Q: How does a small helical binder grip a site where greasy leucines, valines and methionines are spread over strands and loops, with acidic and polar groups among them? The target is a lipocalin-like domain-containing protein from Bacteroidaceae.

Target sequence: MKKNLFFYVFAVLCTMPFFTSCSDDDDPVETVSAADSVIGDYQGNLSIALVTDGVSVPTGDAISQTISVAKAGDNAVDLQITDFTFMEMPIGNIALENCQLTSAGDNTYNFTATSSLAVAGMLEADIDATGTFENGKLNLDLNIDNVSLLGNPVPYTVEVTYEGTKAAN

Starting minibinder: DEEEEEIAKKYSKLTPKQKRMMRNMIRFLKRMYRKLQKKLKNKKRLREFARFIRRLERVSRAN

This is the structural model for those sequences.
């Protein structure tokens, strides 16, 4: 547990509870980058739906999913979605690179990103991502459109919803 | 038709593993079609989806 130096100097101030529980406190607020507050591994659930003409049809039950968040800059992160399966096709890893974080107050950060899916000669699509980091939670929405299969456009889009929690340490 | 021939050409270049992945995709699309039939009232869109699935299925059976 990290002690606050002001705790010893100001006897007239309200005493903070002694934190005997473990955990490293973050740097002072003005020196902590947005990225530093959100990096880590997130574990959660991923839900996939096919959408056409405003009709949404879930593809199945929620899938357990890990997303890794790494620092790309003071206000930017890279997300890696590991072992992703799309339409029962194992895609592998998806990267959302250089996601710019925008503060939404109260330790909350929003971002958007674009990416693509490509499975050699079989599948191509565009990804538009929207996400929020809030108090150790990651909410991520992917809109997958311009989907083609063997070069032939398909008449639907795919929406992916993710909710995960940062793993300890 | 010309679209089916293009799809067949690309399908024939797939590895055996990739062809299995495509067959799994076709089964998946059939399941989704059945669900969409219950919810989607746009019959033109349903016919387009059905036609797309049938093309893939014919190509996969020929190889």
């Amino acid at each position: 547990m990290k002690k606050n130096l002001f705790f010893y100097v100001f006897a007239v101030l309200c005493t903070m509870p002694f934190f005997t529980s473990c955990s490293d406190d973050d740097d002072p607020v003005e020196t902590v980058s947005a990225a530093d507050s959100v990096i880590g591994d997130y574990q959660g659930n991923l839900s996939i739906a096919l959408v056409t003409d405003g009709v949404s049809v879930p593809t199945g039950d929620a899938i357990s999913q890990t997303i890794s968040v790494a620092k790309a800059g003071d206000n930017a992160v890279d997300l890696q979605i590991t072992d992703f399966t799309f339409m029962e096709m194992p895609i592998g890893n998806i990267a959302l690179e250089n996601c710019q974080l925008t503060s939404a107050g109260d330790n909350t950060y929003n971002f958007t990103a674009t990416s693509s899916l490509a499975v050699a000669g079989m599948l191509e699509a565009d990804i538009d991502a929207t996400g929020t980091f809030e108090n150790g939670k990651l909410n991520l929405d992917l809109n997958i459109d311009n989907v083609s299969l063997l070069g032939n456009p398909v008449p639907y889009t795919v929406e992916v919803t993710y909710e995960g929690t940062k793993a300890a340490n | 038709d010309e679209e089916e021939e293009e799809i067949a050409k690309k399908y024939s270049k797939l590895t055996p593993k990739q062809k299995r992945m495509m067959r799994n995709m076709i089964r998946f699309l059939k399941r989704m079609y059945r669900k969409l039939q219950k919810k989607l009232k746009n019959k033109k869109r349903l016919r387009e989806f059905a036609r797309f699935i049938r093309r893939l299925e014919r190509v996969s059976r020929a190889n």

A: It has to cover the nonpolar patches while giving polar groups a partner or access to water. Every structure and outcome here is a computed prediction, not an experimental measurement.

Q: The first mutant makes L14W and R31Y in the binder. Loop residue L14 rests on the target's M122 and L150, and R31 forms a salt bridge with its E88. What happens?

A: It scores far below the start, which remains the working design. W14 keeps both partners, but Y31 has none, and binder K10 and Y11 lose L150. The bulky indole may displace its neighbors, though the lost bridge could also matter.

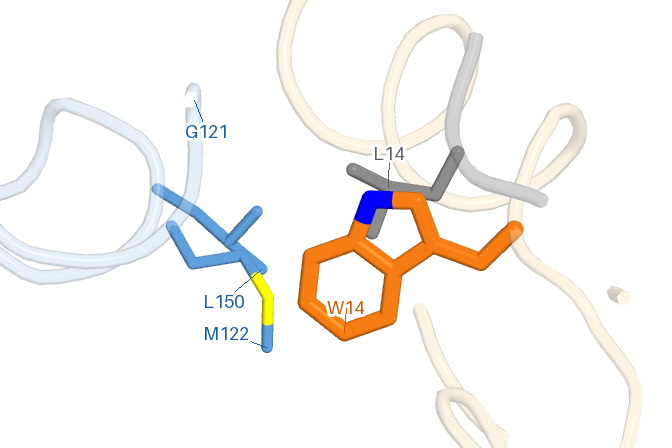
L14W beside target G121, M122 and L150, with the old side chain gray, the new one orange and target residues blue. Here and below, any dashes link polar atoms that lie close in one sampled model; the discussion ignores those that don't recur across predictions.

Q: What about I7N with R31L? I7, in helix 1, touches target L150 and N152, while R31 pairs with E88.

A: The pair is predicted to be harmful. N7 hydrogen-bonds to N152 but leaves L150, and L31 makes no lasting contact. An amide is probably poor cover for a leucine.

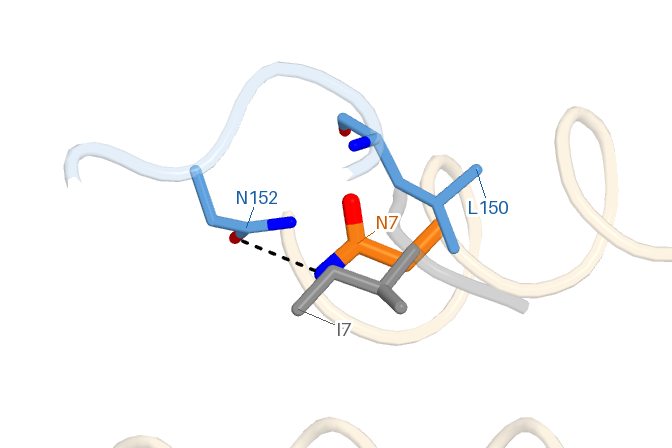
I7N with target L150 and N152.

Q: K10R and L29F change a helix 1 lysine lying against target L150 and a helix 2 leucine against Y156. How do they fare?

A: They are predicted to be harmless, but are not kept. R10 adds target G151, and F29 adds M87 and L149. These extra contacts bring no evident gain.

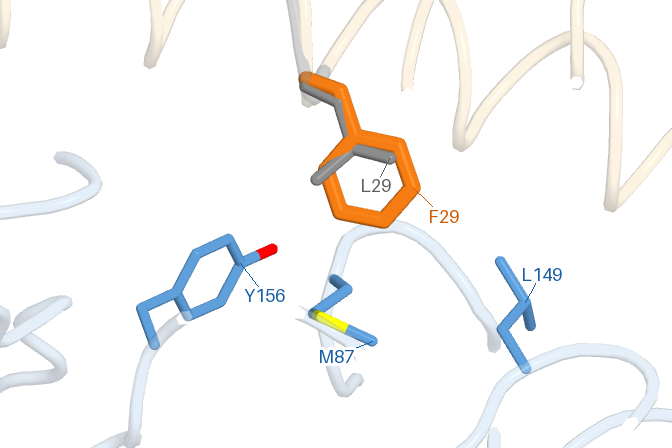
L29F among target M87, L149 and Y156.

Q: And N24D with K35R, in helix 2? N24 grazes target E88, while K35 lies on V57 and hydrogen-bonds to the P58 backbone.

A: That mutant scores about level with the working design. The contacts are unchanged, plausibly because arginine, like lysine, offers a long stem and a hydrogen-bond donor.

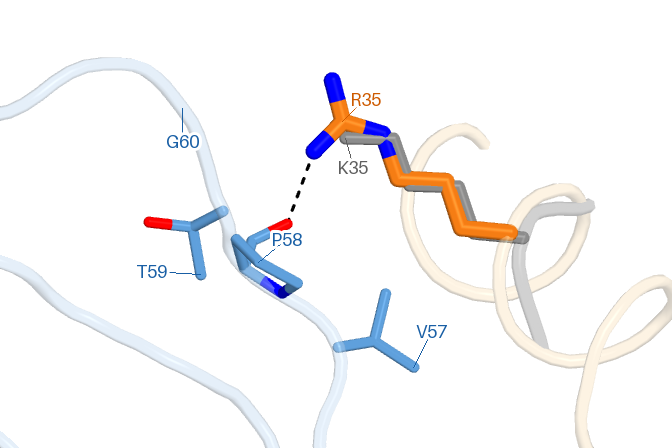
K35R alongside target V57, P58, T59 and G60.

Q: Suppose K10Y and R31V replace the lysine on target L150 and the arginine bridging to E88?

A: The prediction is that they are harmless. Y10 spreads over target G121, L150 and G151, while V31 sits free of the target. The salt bridge seems dispensable, unless the tyrosine compensates.

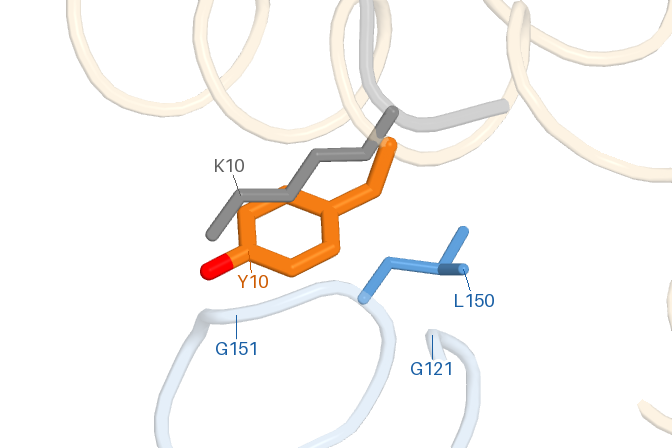
K10Y with target G121, L150 and G151.

Q: How about L14Y with M25W? L14 meets target M122 and L150, and M25, in helix 2, sits among M87, M89 and L149.

A: This is predicted to be very harmful. Y14 gains a hydrogen bond to the target's G121 backbone and W25 adds F86 and L123, yet binder Y11 loses L150 and binder M21 loses M122. Both mutants with a ring at 14 fall steeply, suggesting crowding there.

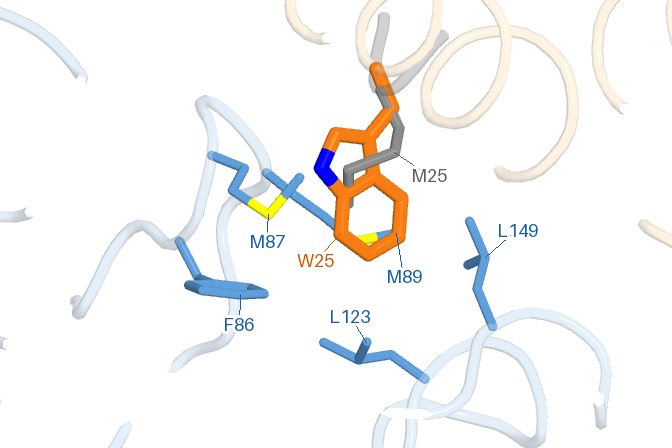
M25W among target F86, M87, M89, L123 and L149.

Q: Take M22L and F52M. M22, in helix 2, contacts target M122 and L150; F52, in helix 3, contacts L149, N152 and V154.

A: Together they are predicted to be harmless. L22 retains only L150 and M52 only V154. Binder L56 picks up L149, perhaps offsetting the losses.

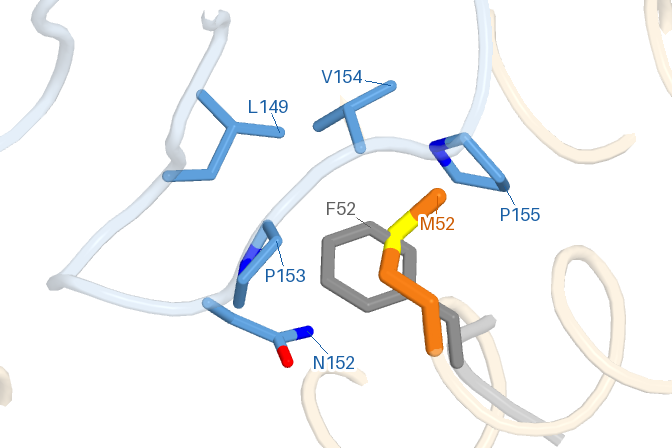
F52M near target L149, N152 and V154.

Q: What if M22W and M25W replace the methionines covering target M122 and L150, and M87, M89 and L149, respectively?

A: The mutant scores about the same as the working design. W22 adds L149, and W25 trades M87 for M122 and L123, while some neighboring contacts shift. This nonpolar region apparently accepts bulk, which casts further suspicion on L14Y in the earlier pair.

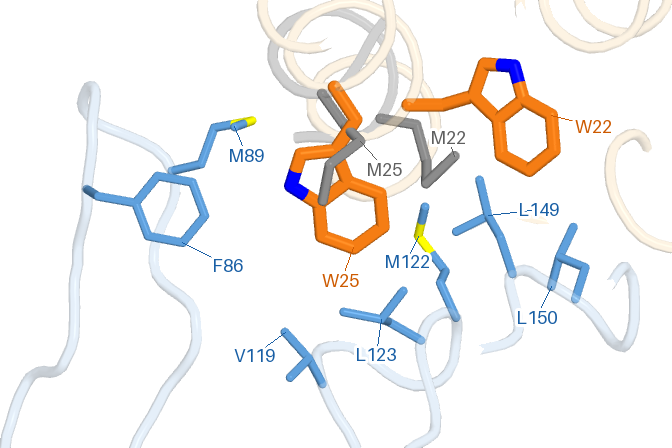
M25W and M22W with target F86, M89, M122, L123, L149 and L150.

Q: And L29Y with F52H? L29 leans on target Y156, and F52 on L149, N152 and V154.

A: They are predicted to be harmless, so the start is still the working design. Y29 adds target M87, and H52 lies against V154 and P155. Both positions seem tolerant of a more polar ring.

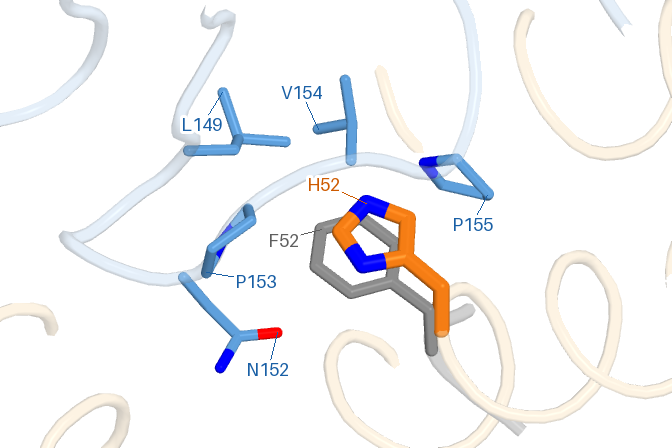
F52H beside target L149, N152, V154 and P155.

Q: K10H comes with F28L. K10 touches target L150, and F28, in helix 2, spans L50, T59, M87 and E88. What follows?

A: This mutant scores above the working design and replaces it. H10 touches L150 and G151 and hydrogen-bonds to the L150 backbone. L28 gives up L50, which binder F49 now reaches, and binder R31 loses its salt bridge. The backbone bond, an easier fit for leucine, or both may be responsible.

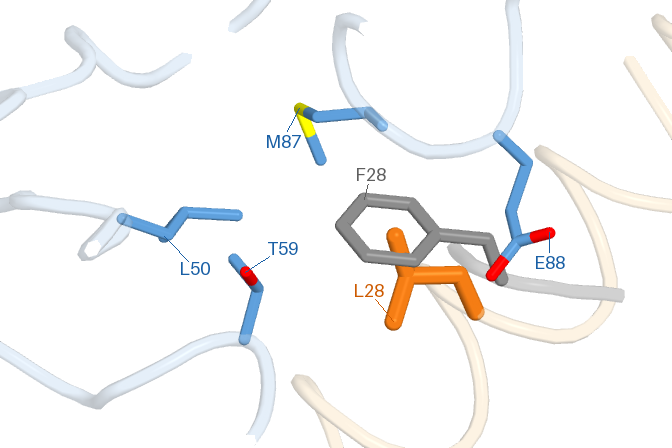
F28L with target L50, T59, M87 and E88.

Q: From there, what do E6S and F49W do? E6, in helix 1, only brushes target L150 and G151; F49, in helix 3, rests on L50, P155 and Y156.

A: They are predicted to be helpful, and both carry forward. S6 hydrogen-bonds to target N152, while W49 keeps the ring's partners and bonds to T52. An indole offers both a nonpolar face and an NH donor, which likely suits this patch, though serine may contribute.

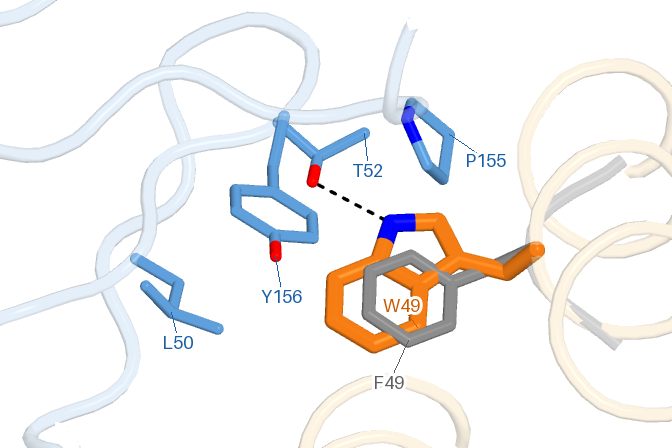
F49W among target L50, T52, P155 and Y156.

Q: Then S6G and H10E? S6 bonds to target N152, and H10 to the L150 backbone while touching L150 and G151.

A: The result scores below the working design. G6 has no stable partner, and E10 merely rests on L150. Neither new side chain normally donates a hydrogen bond, and glycine may also loosen the helix.

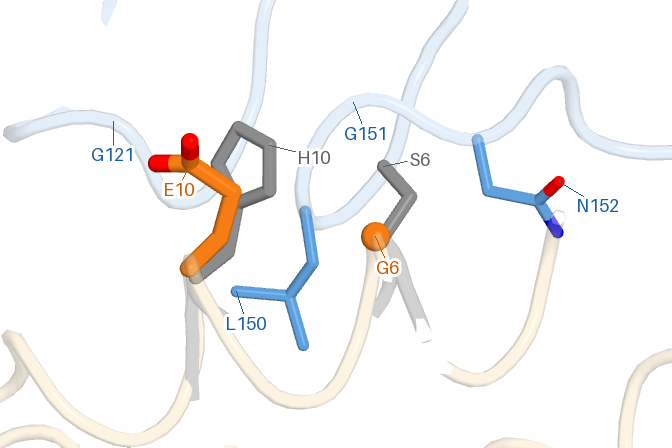
H10E and S6G near target G121, L150, G151 and N152.

Q: What about H10W with R27N? H10 holds the target's L150 backbone, and R27, in helix 2, now has a salt bridge to E88.

A: That combination is predicted to be harmful. W10 covers target G121, L150 and G151 without the hydrogen bond, and N27 loses E88. Either missing polar link could explain it.

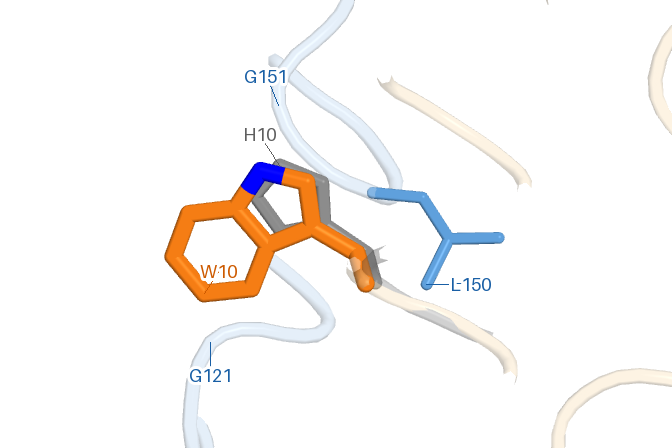
H10W beside target G121, L150 and G151.

Q: And M22L with L28F? At this point M22 touches target M122, L149 and L150, and L28 touches M87 and E88.

A: The mutant scores below the working design. L22 keeps only L150, while F28 regains L50 and T59. Since M22L appeared in a harmless pair, phenylalanine is the likelier cause, although the background differs.

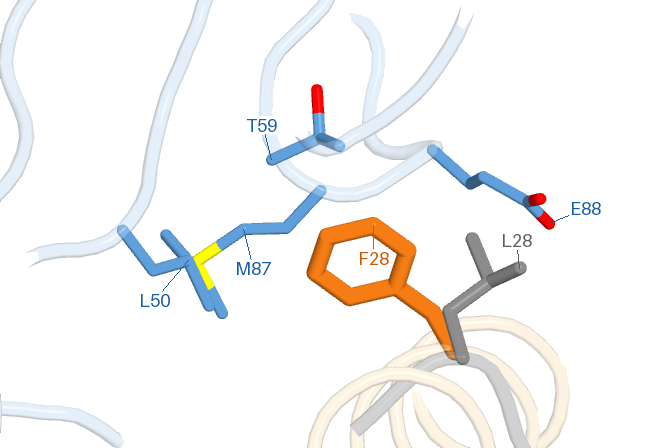
L28F with target L50, T59, M87 and E88.

Q: How do I7K and M25I fare? I7 lies on target L150 and N152, and M25 reaches F86, M87, M89 and L149.

A: They are predicted to be strongly harmful. K7 finds no steady partner, I25 keeps only M87 and M89, and binder H10 loses its hold on L150 and G151. A charge at 7 may unseat helix 1, and branched isoleucine may lack methionine's reach.

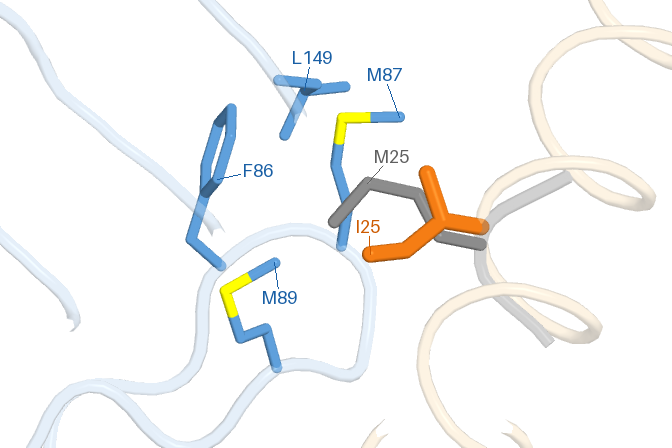
M25I among target F86, M87, M89 and L149.

Q: Consider L28F with M32A. L28 meets target M87 and E88, and M32, a helical turn along, covers L50, V57 and T59.

A: This scores below the working design. F28 touches L50, T59 and M87, A32 hardly reaches the target, and binder W49 loses L50. Alanine is probably too small, and the ring at 28 may compete with W49 for L50.

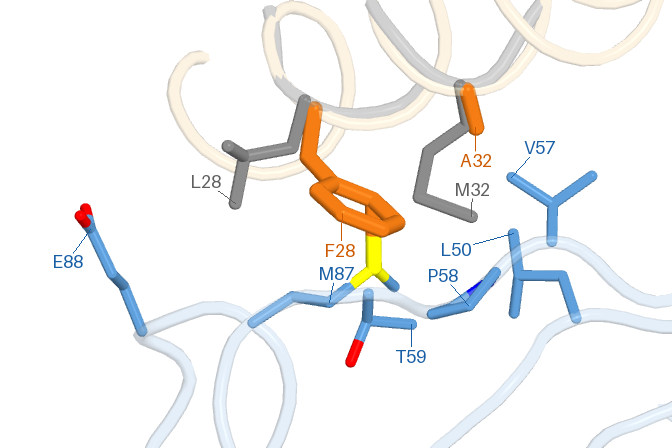
L28F and M32A with target L50, V57, T59, M87 and E88.

Q: What of K30A and M32V, in helix 2? K30 has no regular partner, while M32 lies over target L50, V57 and T59.

A: The pair is predicted to be helpful and joins the working design. V32 keeps the same partners, A30 stays out of contact, and binder L28 regains T59. The contacts explain little; valine may cover the patch with less flexibility, or alanine may steady the helix.

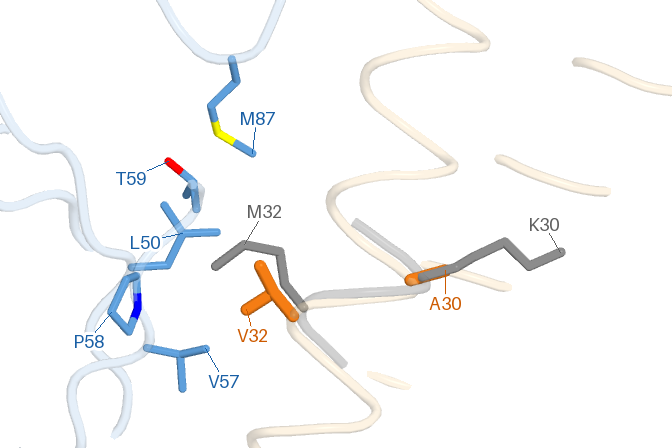
M32V and K30A with target L50, V57, T59 and M87.

Q: And Q18A with L36T? Toward opposite ends of helix 2, Q18 touches target M122 and L36 covers T52, V55 and V57.

A: That mutant scores far below the working design. A18 only skims M122, as T36 does T52 and V57. The shorter side chains probably leave both patches uncovered.

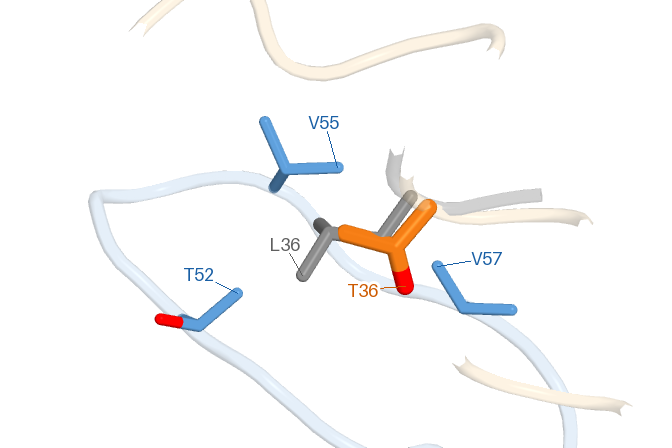
L36T near target T52, V55 and V57.

Q: What if Q18R and L36A replace that glutamine on target M122 and that leucine on T52, V55 and V57?

A: They are predicted to be harmful. R18 keeps M122 and hydrogen-bonds to the target's A120 backbone, but A36 scarcely reaches V57. Losing leucine is the likely cost, perhaps softened by arginine's contacts.

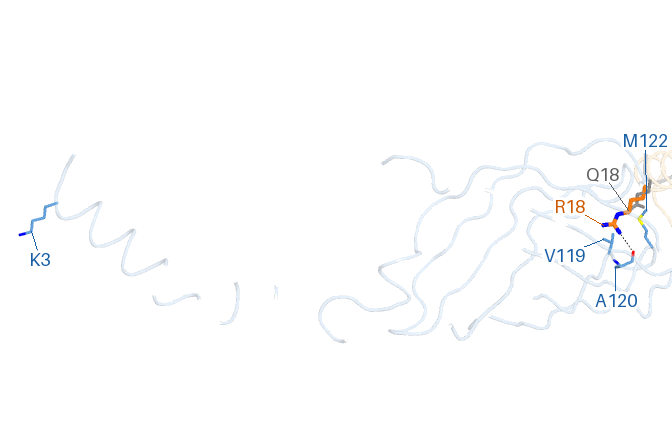
Q18R beside target V119, A120 and M122.

Q: Which design is best overall?

A: The one carrying E6S, K10H, F28L, K30A, M32V and F49W. It scores far above the start, with a confidently predicted interface. The mutations arrive in pairs, so none earns sole credit.

Final sequence: DEEEESIAKHYSKLTPKQKRMMRNMIRLLARVYRKLQKKLKNKKRLREWARFIRRLERVSRAN

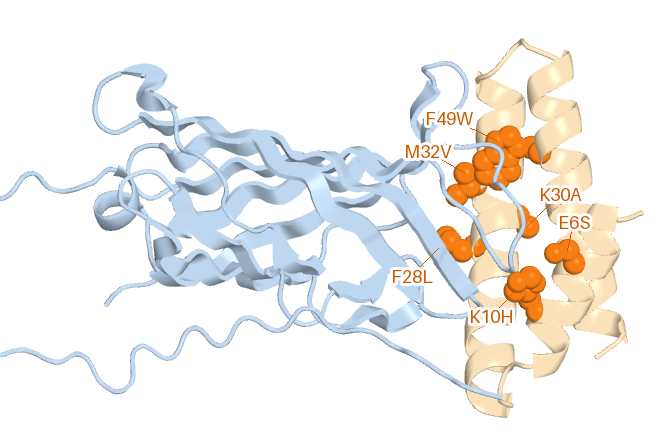
The final complex, with the target pale blue, the binder pale orange and side chains that differ from the start as orange spheres.

Q: So what does this target want from a binder?

A: The predictions favor a nonpolar stripe along helix 2. Binder M22 and M25 cover the region around target M87, M89, M122 and L149, where long or large side chains fit. Further along, they favor leucine over phenylalanine at 28, valine at 32, and leucine at 36 against target T52, V55 and V57.

On the flanks, they favor packing combined with hydrogen bonds: binder I7 and H10 at the target's L150 loop, and binder W49 against target L50, T52, P155 and Y156. Binder positions 29 and 52 appear tolerant, and the salt bridge from 31 optional.

Judging from the paired mutations, the changes to avoid are rings at 14, polar or charged residues at 7, loss of histidine's backbone bond at 10, isoleucine at 25, alanine at 32 and short side chains at 36. More contacts alone do not reliably improve the prediction.